# Greasy Helix, Charged Rim: An Antibody on a VRR-NUC Domain

Let's begin with the chemistry of the site. Our target is the VRR-NUC domain protein from Gemmata sp. SH-PL17. The patch in question has a greasy stretch of helix, W96, F97 and A98, with A101 further along. Charge surrounds it: R87 and R90 on neighbouring strands, R66 on a loop, and the acids E94 and E102. A loop near the start of the chain, running through V7, N8 and L11, forms another side. A binder must cover the greasy part with greasy side chains and still find partners for the charges, all within one surface.

Structures and outcomes here are computed by a prediction model; no assay has measured any of them.

The target sequence is: MLTQAGVNPVLGLSEAKFQSKVTALATAEGWEWFHVYDSRLCPAGFPDLVVIRTGVLVVAELKVGRNKTTADQEKWLALFESIAGTRVFRWRPEHWFAIYAELTGKRN

The binder is an antibody Fv, a heavy-chain and a light-chain variable domain, each numbered sequentially from its first residue. The starting design is: VH: EVQLQQSGTVLARPGASVKMSCEASGYSFTYATVHWVKQRPGQGLEWIGAIYLARGATSYIQKFKGKAKLTAVTSTTSVYMELSSLTNEDSAVYYCTLNLLNSPDTYWGQGTLVTVSA VL: EIVLTQSPVTLSVTPGDSVSLSCRASRDDDILPHWFQQTSHESPRLLIKYASELVSGIPSRFSGSGSGTDFTLSINSVETEDFGMYFCQQSFDITYTFGGGTKLEIK

Predicted starting complex, target first:
């Protein structure tokens, strides 16, 4: 299991390693996902991660440490959030129990 | 304006249970966690646990597993904490706090005083 | 569980003094504690997020610093409304913890 009682598997990880844990969970739970490998070739601020399965779209920025979302990133997140039913997040490692709940669909 | 309103003072006997509430207003809270914090008179703050409102997932510190139970009503801004098998050690002020996943903001309720006495 | 140790337990000062309050984490897992103030018998309020980010509306005499396991809340020129309890909190593990608190009192 990617989660155990009293253990946060993404605590202390770099943003890249944090992203890898999120996408591994998404794969294990039957999602398709996409992330931008080289943002310099994309519009400024496009979200780090798009996660989708039939009828459900999740769009997320991933941040670690003192890093904050940029104004360009916030613009893109607001555009996605304006689409009804799209789930938009600013995920950080401390949100892991919520991330796990979202991707597994589990309660408690 | 986000506001957290907690239920009123509880007087209880040892061995009983109490269920207290925390209601958030002024914002949609689907992507929020509600946390509960205990403070005995003249003492520090003690984290009890949290509930993720979108999915009902909970997390508790070990001391409060089996002691505290957090629930939320579907489609709700209301969260409940039930404390069971009350003892004098449970006499405290209990705060709820609201943490937004998509914002740096954190909000505190006014506290609920629980007094356990024979 | 990540333990936060605050020192000193009590700090007695005169208004106008500058002070530093310590919070030490038991683990170095990129933990960036938050700082809360509790004056009188009211609910705590957030002063500093992520070790150093001053919350909107909090006076600039408050600042936070530190990295690794050692973190500091600084108050430049203490004012009379600043007396009370100060707590650090970690919110990075699945279970959160608070430090034991530092009481700032008038000398």
């Amino acid at each position: 299991m990617l989660t155990q009682a009293g253990v946060n598997p993404v605590l202390g990880l770099s943003e890249a390693k944090f992203q890898s844990k999120v996408t591994a969970l998404a794969t294990a739970e039957g999602w398709e996902w996409f992330h931008v490998y080289d943002s310099r070739l994309c519009p400024a601020g496009f979200p780090d991660l798009v996660v989708i399965r039939t009828g459900v779209l999740v769009v997320a920025e991933l941040k670690v440490g003192r890093n904050k979302t940029t104004a360009d990133q916030e613009k893109w997140l607001a555009l996605f959030e304006s689409i009804a039913g799209t789930r938009v997040f600013r995920w950080r490692p401390e949100h892991w129990f919520a991330i796990y709940a979202e991707l597994t669909g589990k309660r408690n | 304006e986000v506001q957290l309103q907690q239920s009123g003072t509880v007087l209880a006997r040892p061995g009983a249970s109490v269920k207290m509430s925390c209601e958030a207003s002024g914002y949609s809270f689907t992507y929020a966690t509600v946390h509960w914090v205990k403070q005995r008179p003249g003492q520090g703050l003690e984290w009890i646990g949290a509930i993720y409102l979108a999915r009902g997932a909970t997390s508790y510190i070990q001391k409060f597993k089996g002691k505290a139970k957090l629930t939320a009503v579907t489609s709700t801004t209301s969260v409940y904490m039930e404390l069971s098998s009350l003892t004098n050690e449970d006499s405290a002020v209990y705060y709820c706090t609201l943490n937004l996943l998509n914002s740096p903001d954190t909000y505190w309720g006014q506290g609920t005083l629980v007094t356990v006495s024979a | 569980e990540i333990v936060l140790t605050q020192s000193p337990v009590t700090l007695s000062v005169t208004p106008g003094d500058s002070v530093s309050l310590s919070c030490r984490a038991s683990r170095d897992d990129d933990i960036l504690p938050h700082w809360f103030q509790q004056t009188s018998h009211e609910s705590p309020r957030l002063l500093i997020k992520y070790a150093s980010e001053l919350v909107s509306g909090i006076p600039s005499r408050f600042s936070g610093s530190g990295s690794g396991t050692d973190f500091t809340l600084s108050i430049n020129s203490v004012e009379t409304e600043d007396f009370g309890m100060y707590f650090c909190q970690q919110s990075f593990d699945i279970t959160y913890t608070f430090g034991g608190g530092t009481k700032l009192e008038i000398k």

That design is our first incumbent. Each variant is built on the incumbent of the moment and compared with it.

## The H95 edge and the R66 corner

We start in CDR-H3 with the heavy-chain mutation L101I. Predicted affinity rises, and I101 becomes part of the incumbent. L101 sits against target H95; I101 keeps that contact and adds A98. Light-chain Y50 also gains contact with E94. A plausible reading is that isoleucine, just as greasy as leucine but differently branched, suits the small, nonpolar A98.

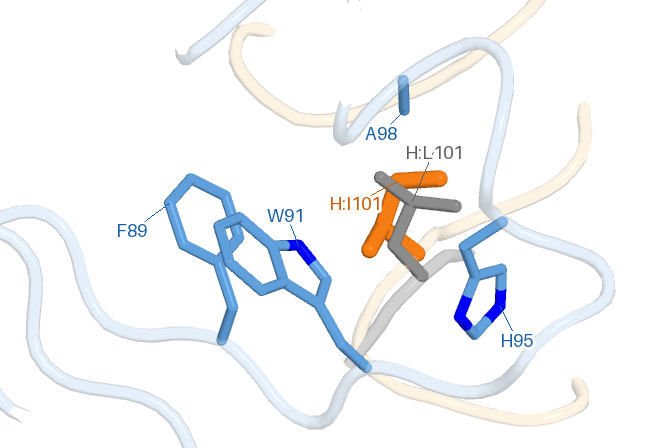
Heavy-chain L101I, with the old side chain in gray, the new one in orange and target residues F89, W91, H95 and A98 in blue. These views use one predicted model apiece and draw its polar contacts as dashes; some don't hold up in repeat predictions, and the text doesn't count them.

Next comes the light-chain mutation S52D, in CDR-L2. It is superior to the incumbent by the score, so D52 is carried forward. In the incumbent, S52 only grazes target R66. D52 forms a salt bridge with it. Opposite charges attract, and that probably accounts for the gain.

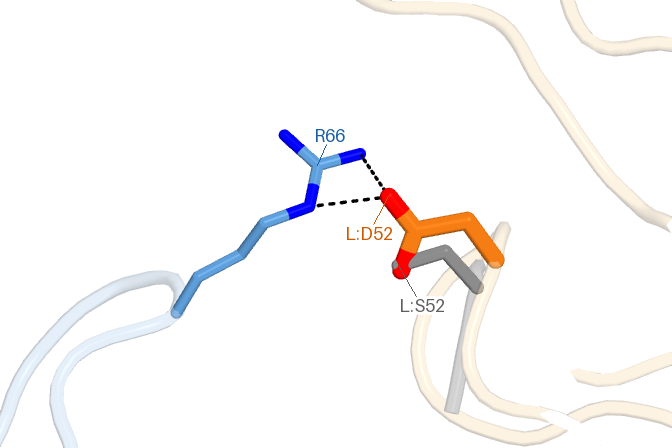
Light-chain S52D beside target residue R66.

## The light-chain loops over N8 and E94

The next variant combines three mutations: heavy-chain F29S with light-chain E53D and F92D. Together they are predicted to be beneficial, and all three join the incumbent. Heavy-chain position 29 has no lasting contact with the target before or after. At light-chain 53, both acids pair with K68. In CDR-L3, F92 bonds to N8 through its backbone and lies against L11 and E94; D92 bonds to N8 through its side chain and rests on N8 and L11. Nearby, I94 picks up W96 and F97, while D93 trades a side-chain bond to the backbone of N8 for a backbone pairing with E94. The polar match between D92 and N8 may help, but the three mutations are never separated here.

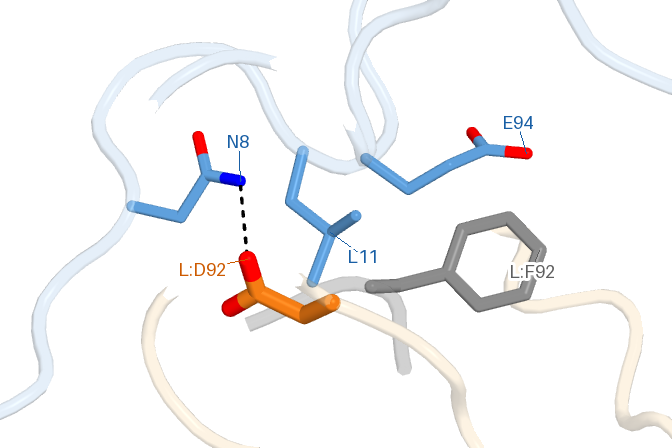
Light-chain F92D, drawn with target residues N8, L11 and E94.

One residue along is the light-chain mutation D93E. It is predicted to be neutral, and the incumbent stands. D93 pairs with E94 backbone to backbone and also touches E94 and F97. E93 keeps the pairing but loses the side-chain contacts. The two acids carry the same charge, which perhaps explains why so little changes.

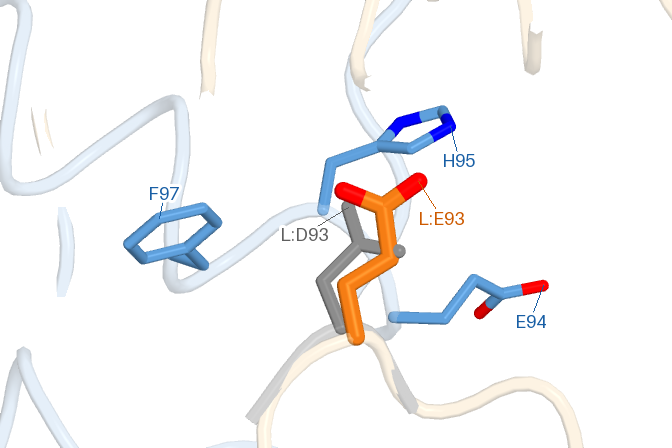
Light-chain D93E, with target residues E94, H95 and F97.

## The heavy-chain loops over the helix

Now a pair in the heavy chain: A32P in CDR-H1 plus P104N in CDR-H3. The variant is far inferior by the score and is set aside. Neither original residue has a lasting contact with the target, and N104 merely brushes E94 and H95. The visible losses are elsewhere: I101 leaves A98, and light-chain D92 loses both its hydrogen bond to N8 and its packing there. The contacts don't tell us which mutation is responsible, or why the drop is so large.

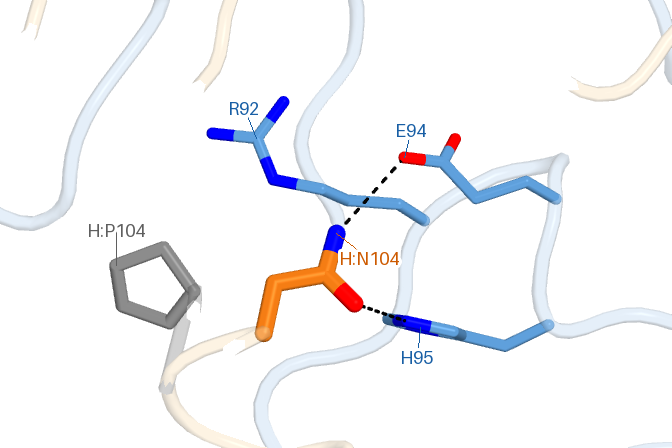
Heavy-chain P104N, near target residues R92, E94 and H95.

The heavy-chain mutation T33I, in CDR-H1, stands alone. Predicted affinity falls, and T33 stays. T33 rests against F97, whereas I33 has only a marginal touch on A98. I101 again leaves A98, and light-chain D92 again loses N8, although D93 moves onto that residue. Isoleucine is greasier than threonine, which ought to suit F97, so its extra bulk is the likelier problem.

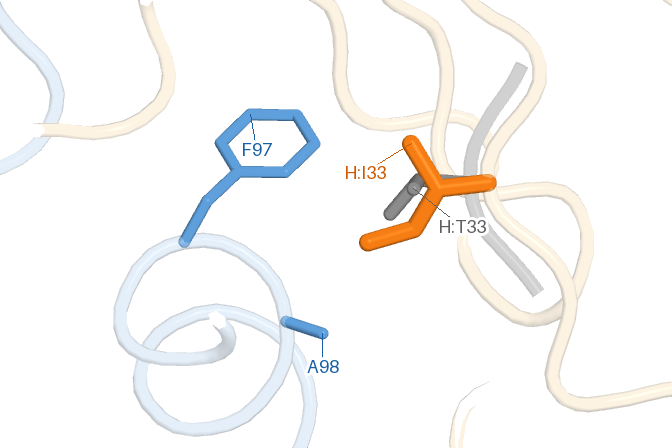
Heavy-chain T33I, drawn with target residues F97 and A98.

Then three mutations at once: heavy-chain L53P and A54P, in CDR-H2, with light-chain D93E. The outcome is level with the incumbent, which we keep. L53 and P53 both lack lasting target contact, and residue 54 only skims E102 in either form. E93 keeps its backbone pairing with E94 but gives up F97. Heavy-chain A50 gains F97 while I101 loses A98. Since the replaced side chains do little at the surface, a flat result is unsurprising.

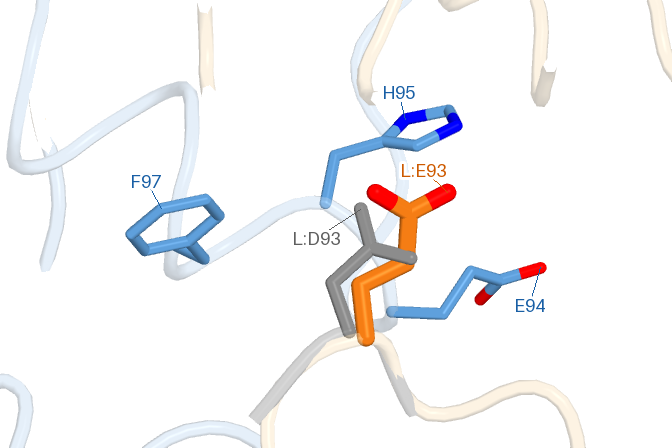
Light-chain D93E from the triple variant, with target residues E94, H95 and F97.

Staying in CDR-H2, we take the heavy-chain mutation Y52D. It is predicted to be strongly deleterious, and Y52 remains. In the incumbent this tyrosine covers F97, A98, A101 and E102, and also hydrogen-bonds to E102. The model cannot place the D52 variant with confidence, so there are no new contacts to read. The inference is that a small, negative side chain gives up the aromatic cover and brings like charge towards E102.

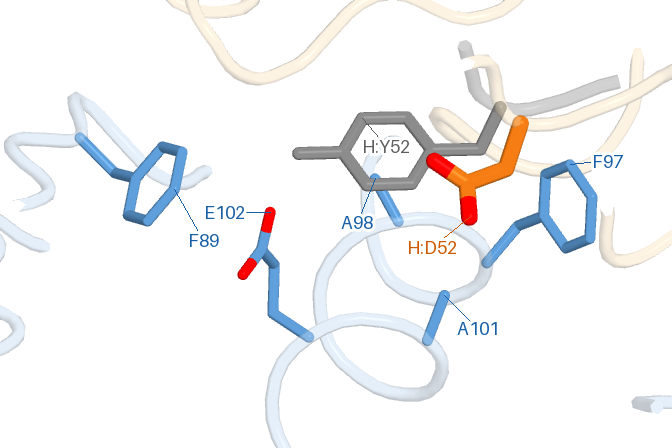
Heavy-chain Y52D, with the variant laid onto the earlier design's pose, near target residues F89, F97, A98, A101 and E102.

## The N-terminal loop and the first CDRs

Here the variant pairs heavy-chain S28V, in CDR-H1, with light-chain I94L, in CDR-L3. Predicted affinity rises, and both mutations are carried forward. Position 28 has no lasting target contact in either form. I94 lies among L2, G6, V7, N8, W96 and F97. L94 keeps most of that company, swaps L2 for T3, and pairs with G6 backbone to backbone. Heavy-chain W47 reaches A5, I101 gains a backbone hydrogen bond to H95, and light-chain D92 touches E94. Against that, Y50 loses R92 and D53 loses its salt bridge with K68. Leucine is as greasy as isoleucine, so it plausibly still suits this mostly nonpolar pocket, but the pair is not separated.

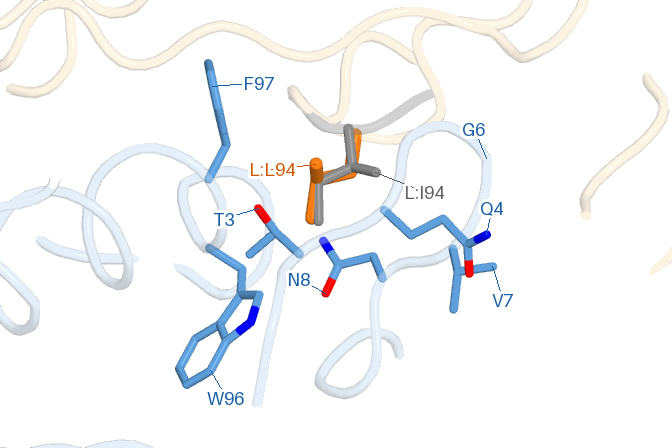
Light-chain I94L among target residues T3, Q4, G6, V7, N8, W96 and F97.

Three more mutations arrive together: heavy-chain T33W and R55E, with light-chain L32W. The variant is far inferior by the score, and none is kept. In the incumbent, T33 sits on F97, L32 lies against R66, and R55 forms a salt bridge with E102 despite having R87, a like charge, close by. The variant has no trustworthy placement. Reversing the charge at 55 would set acid against acid at E102, a likely cost, though the two tryptophans may matter as much.

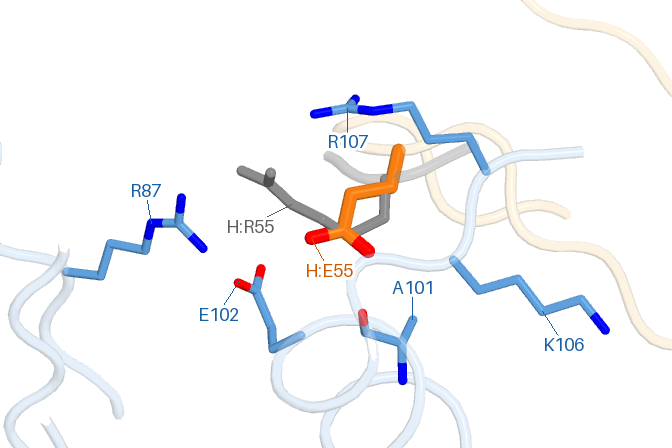
Heavy-chain R55E, with the variant laid onto the earlier design's pose, near target residues R87, A101, E102, K106 and R107.

Back in CDR-H1, we try the heavy-chain mutation A32Y. Predicted affinity falls steeply, and A32 stays. The alanine makes no lasting contact with the target, and the model offers no reliable pose for the tyrosine. With no contact to explain the loss, we can only suspect that a much larger side chain has no room here.

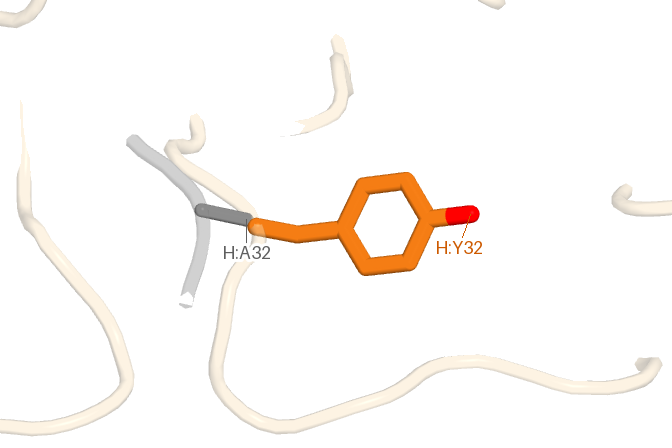
Heavy-chain A32Y, with the variant laid onto the earlier design's pose and no target residue close enough to be drawn.

In CDR-L1, the light-chain mutation I31Y follows. It is inferior to the incumbent, which is unchanged. I31 and Y31 both lie against L11. Light-chain Y50 even gains contact with R92 and a hydrogen bond to E94, and D93 now touches E94. On the other side of the ledger, W47 leaves A5, I101 loses its hydrogen bond to H95, and D92 leaves E94. Perhaps tyrosine's polar hydroxyl is poorly matched to greasy L11; the contacts alone don't settle it.

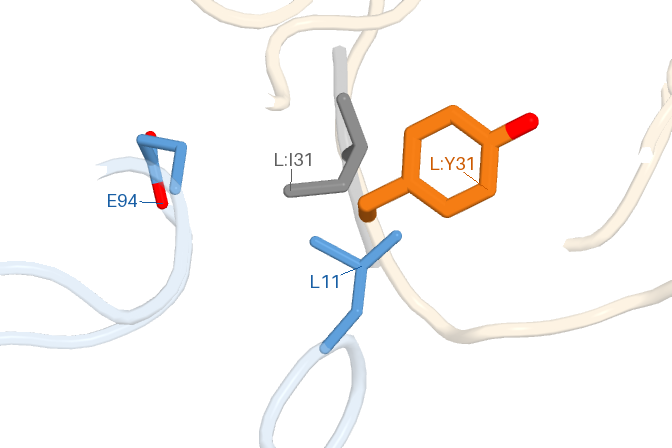
Light-chain I31Y, with target residues L11 and E94.

## Across both chains

A light-chain triple comes next: L32P, D92F and L94H. It is predicted to be strongly deleterious, so the incumbent holds. P32 touches G65 instead of R66. F92 keeps L11 but loses N8, hydrogen bond included, as well as E94. H94 retains only F97 from the cluster that L94 fills. The damage spreads to the heavy chain, where T33 leaves F97, W47 leaves A5, and I101 loses its hydrogen bond to H95. A few small contacts appear, among them N102 on R90 and Y50 on R92. Putting a polar histidine where a greasy leucine sat is one likely cost, but the shares cannot be divided.

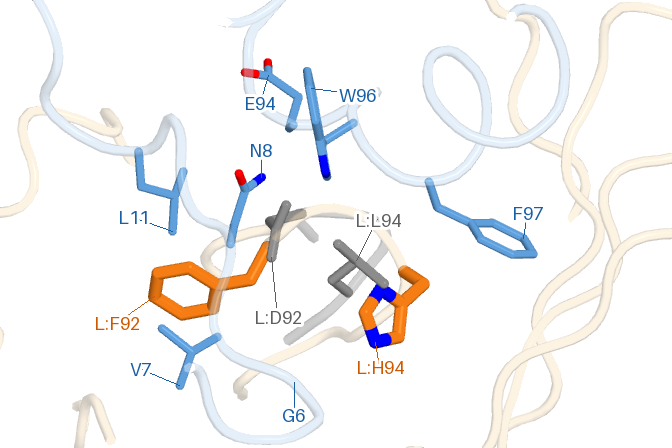
Light-chain L94H and D92F, among target residues G6, V7, N8, L11, E94, W96 and F97.

We return to light-chain 31 with the mutation I31F. This one is predicted to be neutral, and I31 stays. F31 has no lasting contact with L11, and I101 loses its hydrogen bond to H95, while D53 recovers its salt bridge with K68. Phenylalanine is tyrosine without the hydroxyl, so its milder result fits the idea that polarity is unwelcome here.

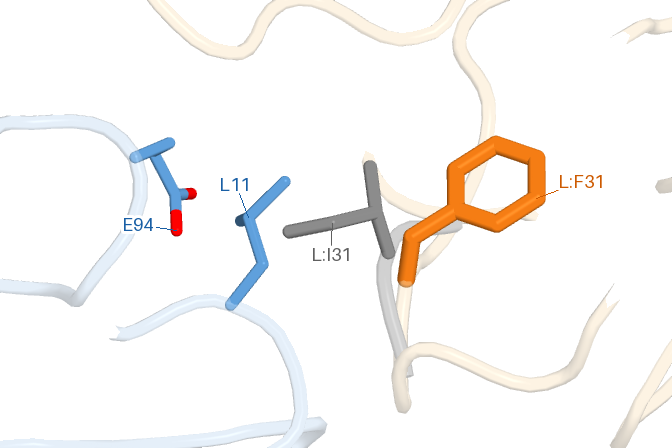
Light-chain I31F, with target residues L11 and E94.

In CDR-H3, we revisit 101 with the heavy-chain mutation I101V. The score barely separates it from the incumbent, which stays in place. V101 keeps the backbone hydrogen bond to H95 and the packing there, but no longer reaches A98. Valine is slightly smaller and still greasy, which probably explains the small effect.

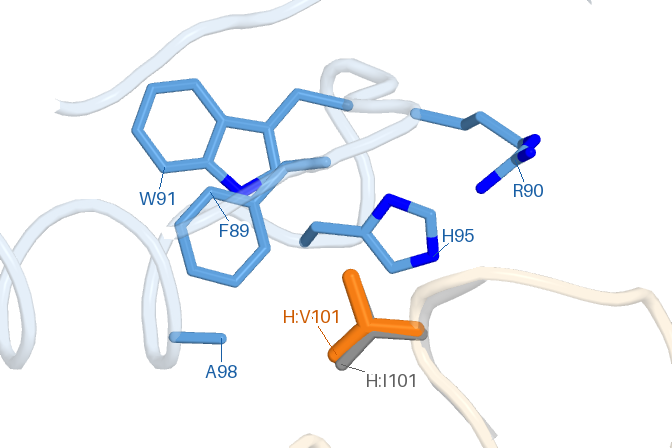
Heavy-chain I101V, near target residues F89, R90, W91, H95 and A98.

The heavy-chain mutation T33Y puts an aromatic ring in CDR-H1. Predicted affinity falls sharply, and T33 remains. Judged by its own contacts, Y33 looks attractive: it covers F97 and A98 and hydrogen-bonds to the backbone of A98. Yet W47 leaves A5, and I101 loses both its hydrogen bond to H95 and its contact with A98. As with isoleucine, the inference is too much bulk, whose local gains do not repay what shifts elsewhere.

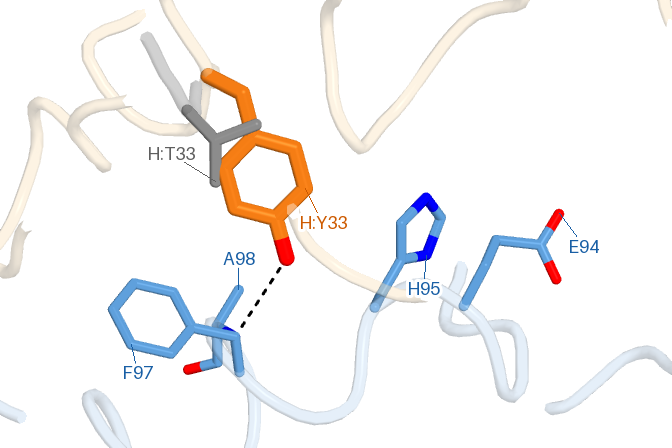
Heavy-chain T33Y, with target residues E94, H95, F97 and A98.

Another triple: heavy-chain V28T and G56D with light-chain T95P. The variant is inferior by the score and goes no further. Position 28 still makes no lasting target contact, and D56 loses the faint touch that G56 has on N108. T95 lies against G6 and V7; P95 does not. W47 and I101 lose their contacts with A5, H95 and A98, while N102, Y50 and D52 gain some with arginines. The lost contact at 95 may contribute, but nothing isolates it.

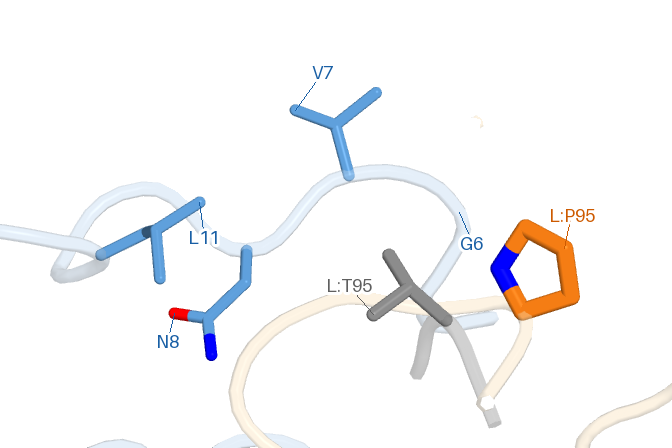
Light-chain T95P, near target residues G6, V7, N8 and L11.

Finally, heavy-chain Y52F is joined by light-chain L32D. The pair is far inferior by the score, and the incumbent survives. Y52 brings its broad cover of the helix and a hydrogen bond to E102; L32 brings contact with R66. The model gives no dependable pose for the replacements. Phenylalanine keeps the ring but lacks the hydroxyl needed to bond E102, a plausible cost, though L32D could be equally to blame.

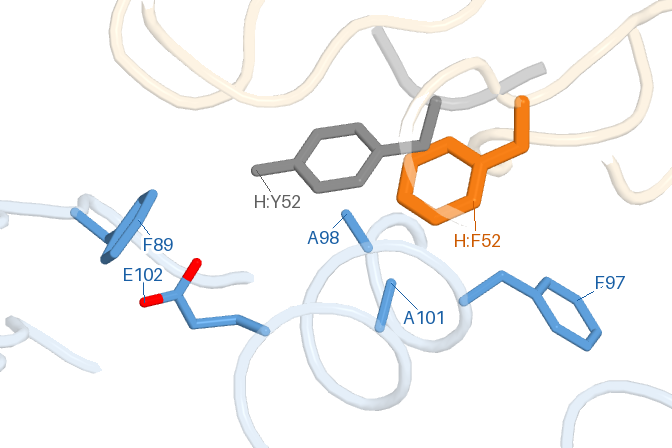
Heavy-chain Y52F, near target residues F89, F97, A98, A101 and E102.

## The whole interface

The best design overall is therefore the incumbent that emerged from S28V plus I94L. It carries heavy-chain S28V, F29S and L101I, and light-chain S52D, E53D, F92D and I94L. Its predicted affinity is far above that of the starting design. The sequence is: VH: EVQLQQSGTVLARPGASVKMSCEASGYVSTYATVHWVKQRPGQGLEWIGAIYLARGATSYIQKFKGKAKLTAVTSTTSVYMELSSLTNEDSAVYYCTLNLINSPDTYWGQGTLVTVSA VL: EIVLTQSPVTLSVTPGDSVSLSCRASRDDDILPHWFQQTSHESPRLLIKYADDLVSGIPSRFSGSGSGTDFTLSINSVETEDFGMYFCQQSDDLTYTFGGGTKLEIK

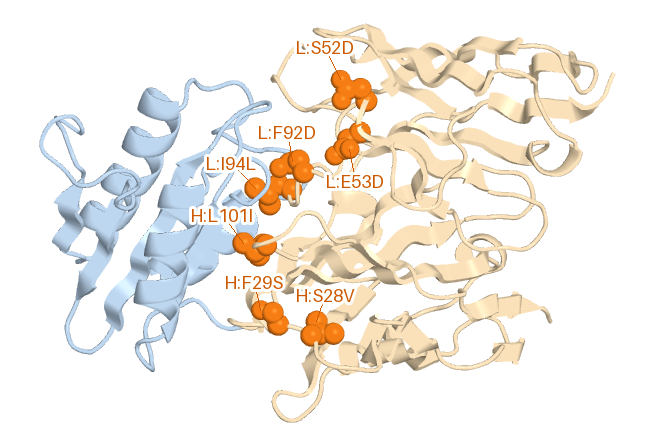
The whole final complex, with the target in pale blue, the binder in pale orange, and side chains that differ from the start as orange spheres.

## What this target wants from a binder

The predictions favor a heavy chain that covers the helix with one well-placed aromatic and keeps its neighbours small. Y52 is that aromatic, spanning F97 to E102. Aspartate there is strongly disfavored; phenylalanine is too, but only alongside L32D. At 33, threonine beats isoleucine and tyrosine in single mutations, so bulk against F97 is best avoided, even when it promises extra contacts. A32 should also stay small: tyrosine alone does badly there. R55 suits E102 by charge, though its reversal is tested only in company. At 101, a branched greasy side chain serves H95, with isoleucine and valine nearly equal.

From the light chain, the site wants acid beside R66, where S52D gives the clearest charge lesson. D92 suits N8: gaining it accompanies a rise and losing it a steep fall, both times with other mutations. Position 93 accepts either acid. Position 94 favors a greasy side chain among V7, W96 and F97, with leucine in the best design and histidine disfavored in a mixed variant. Near L11, position 31 tolerates isoleucine or phenylalanine but not tyrosine. L32 is best left alone, since every variant that changes it falls sharply, though never by that mutation alone.

The broader lesson is to match charge at the rim and grease at the centre, and to distrust a new contact until we see what it costs elsewhere.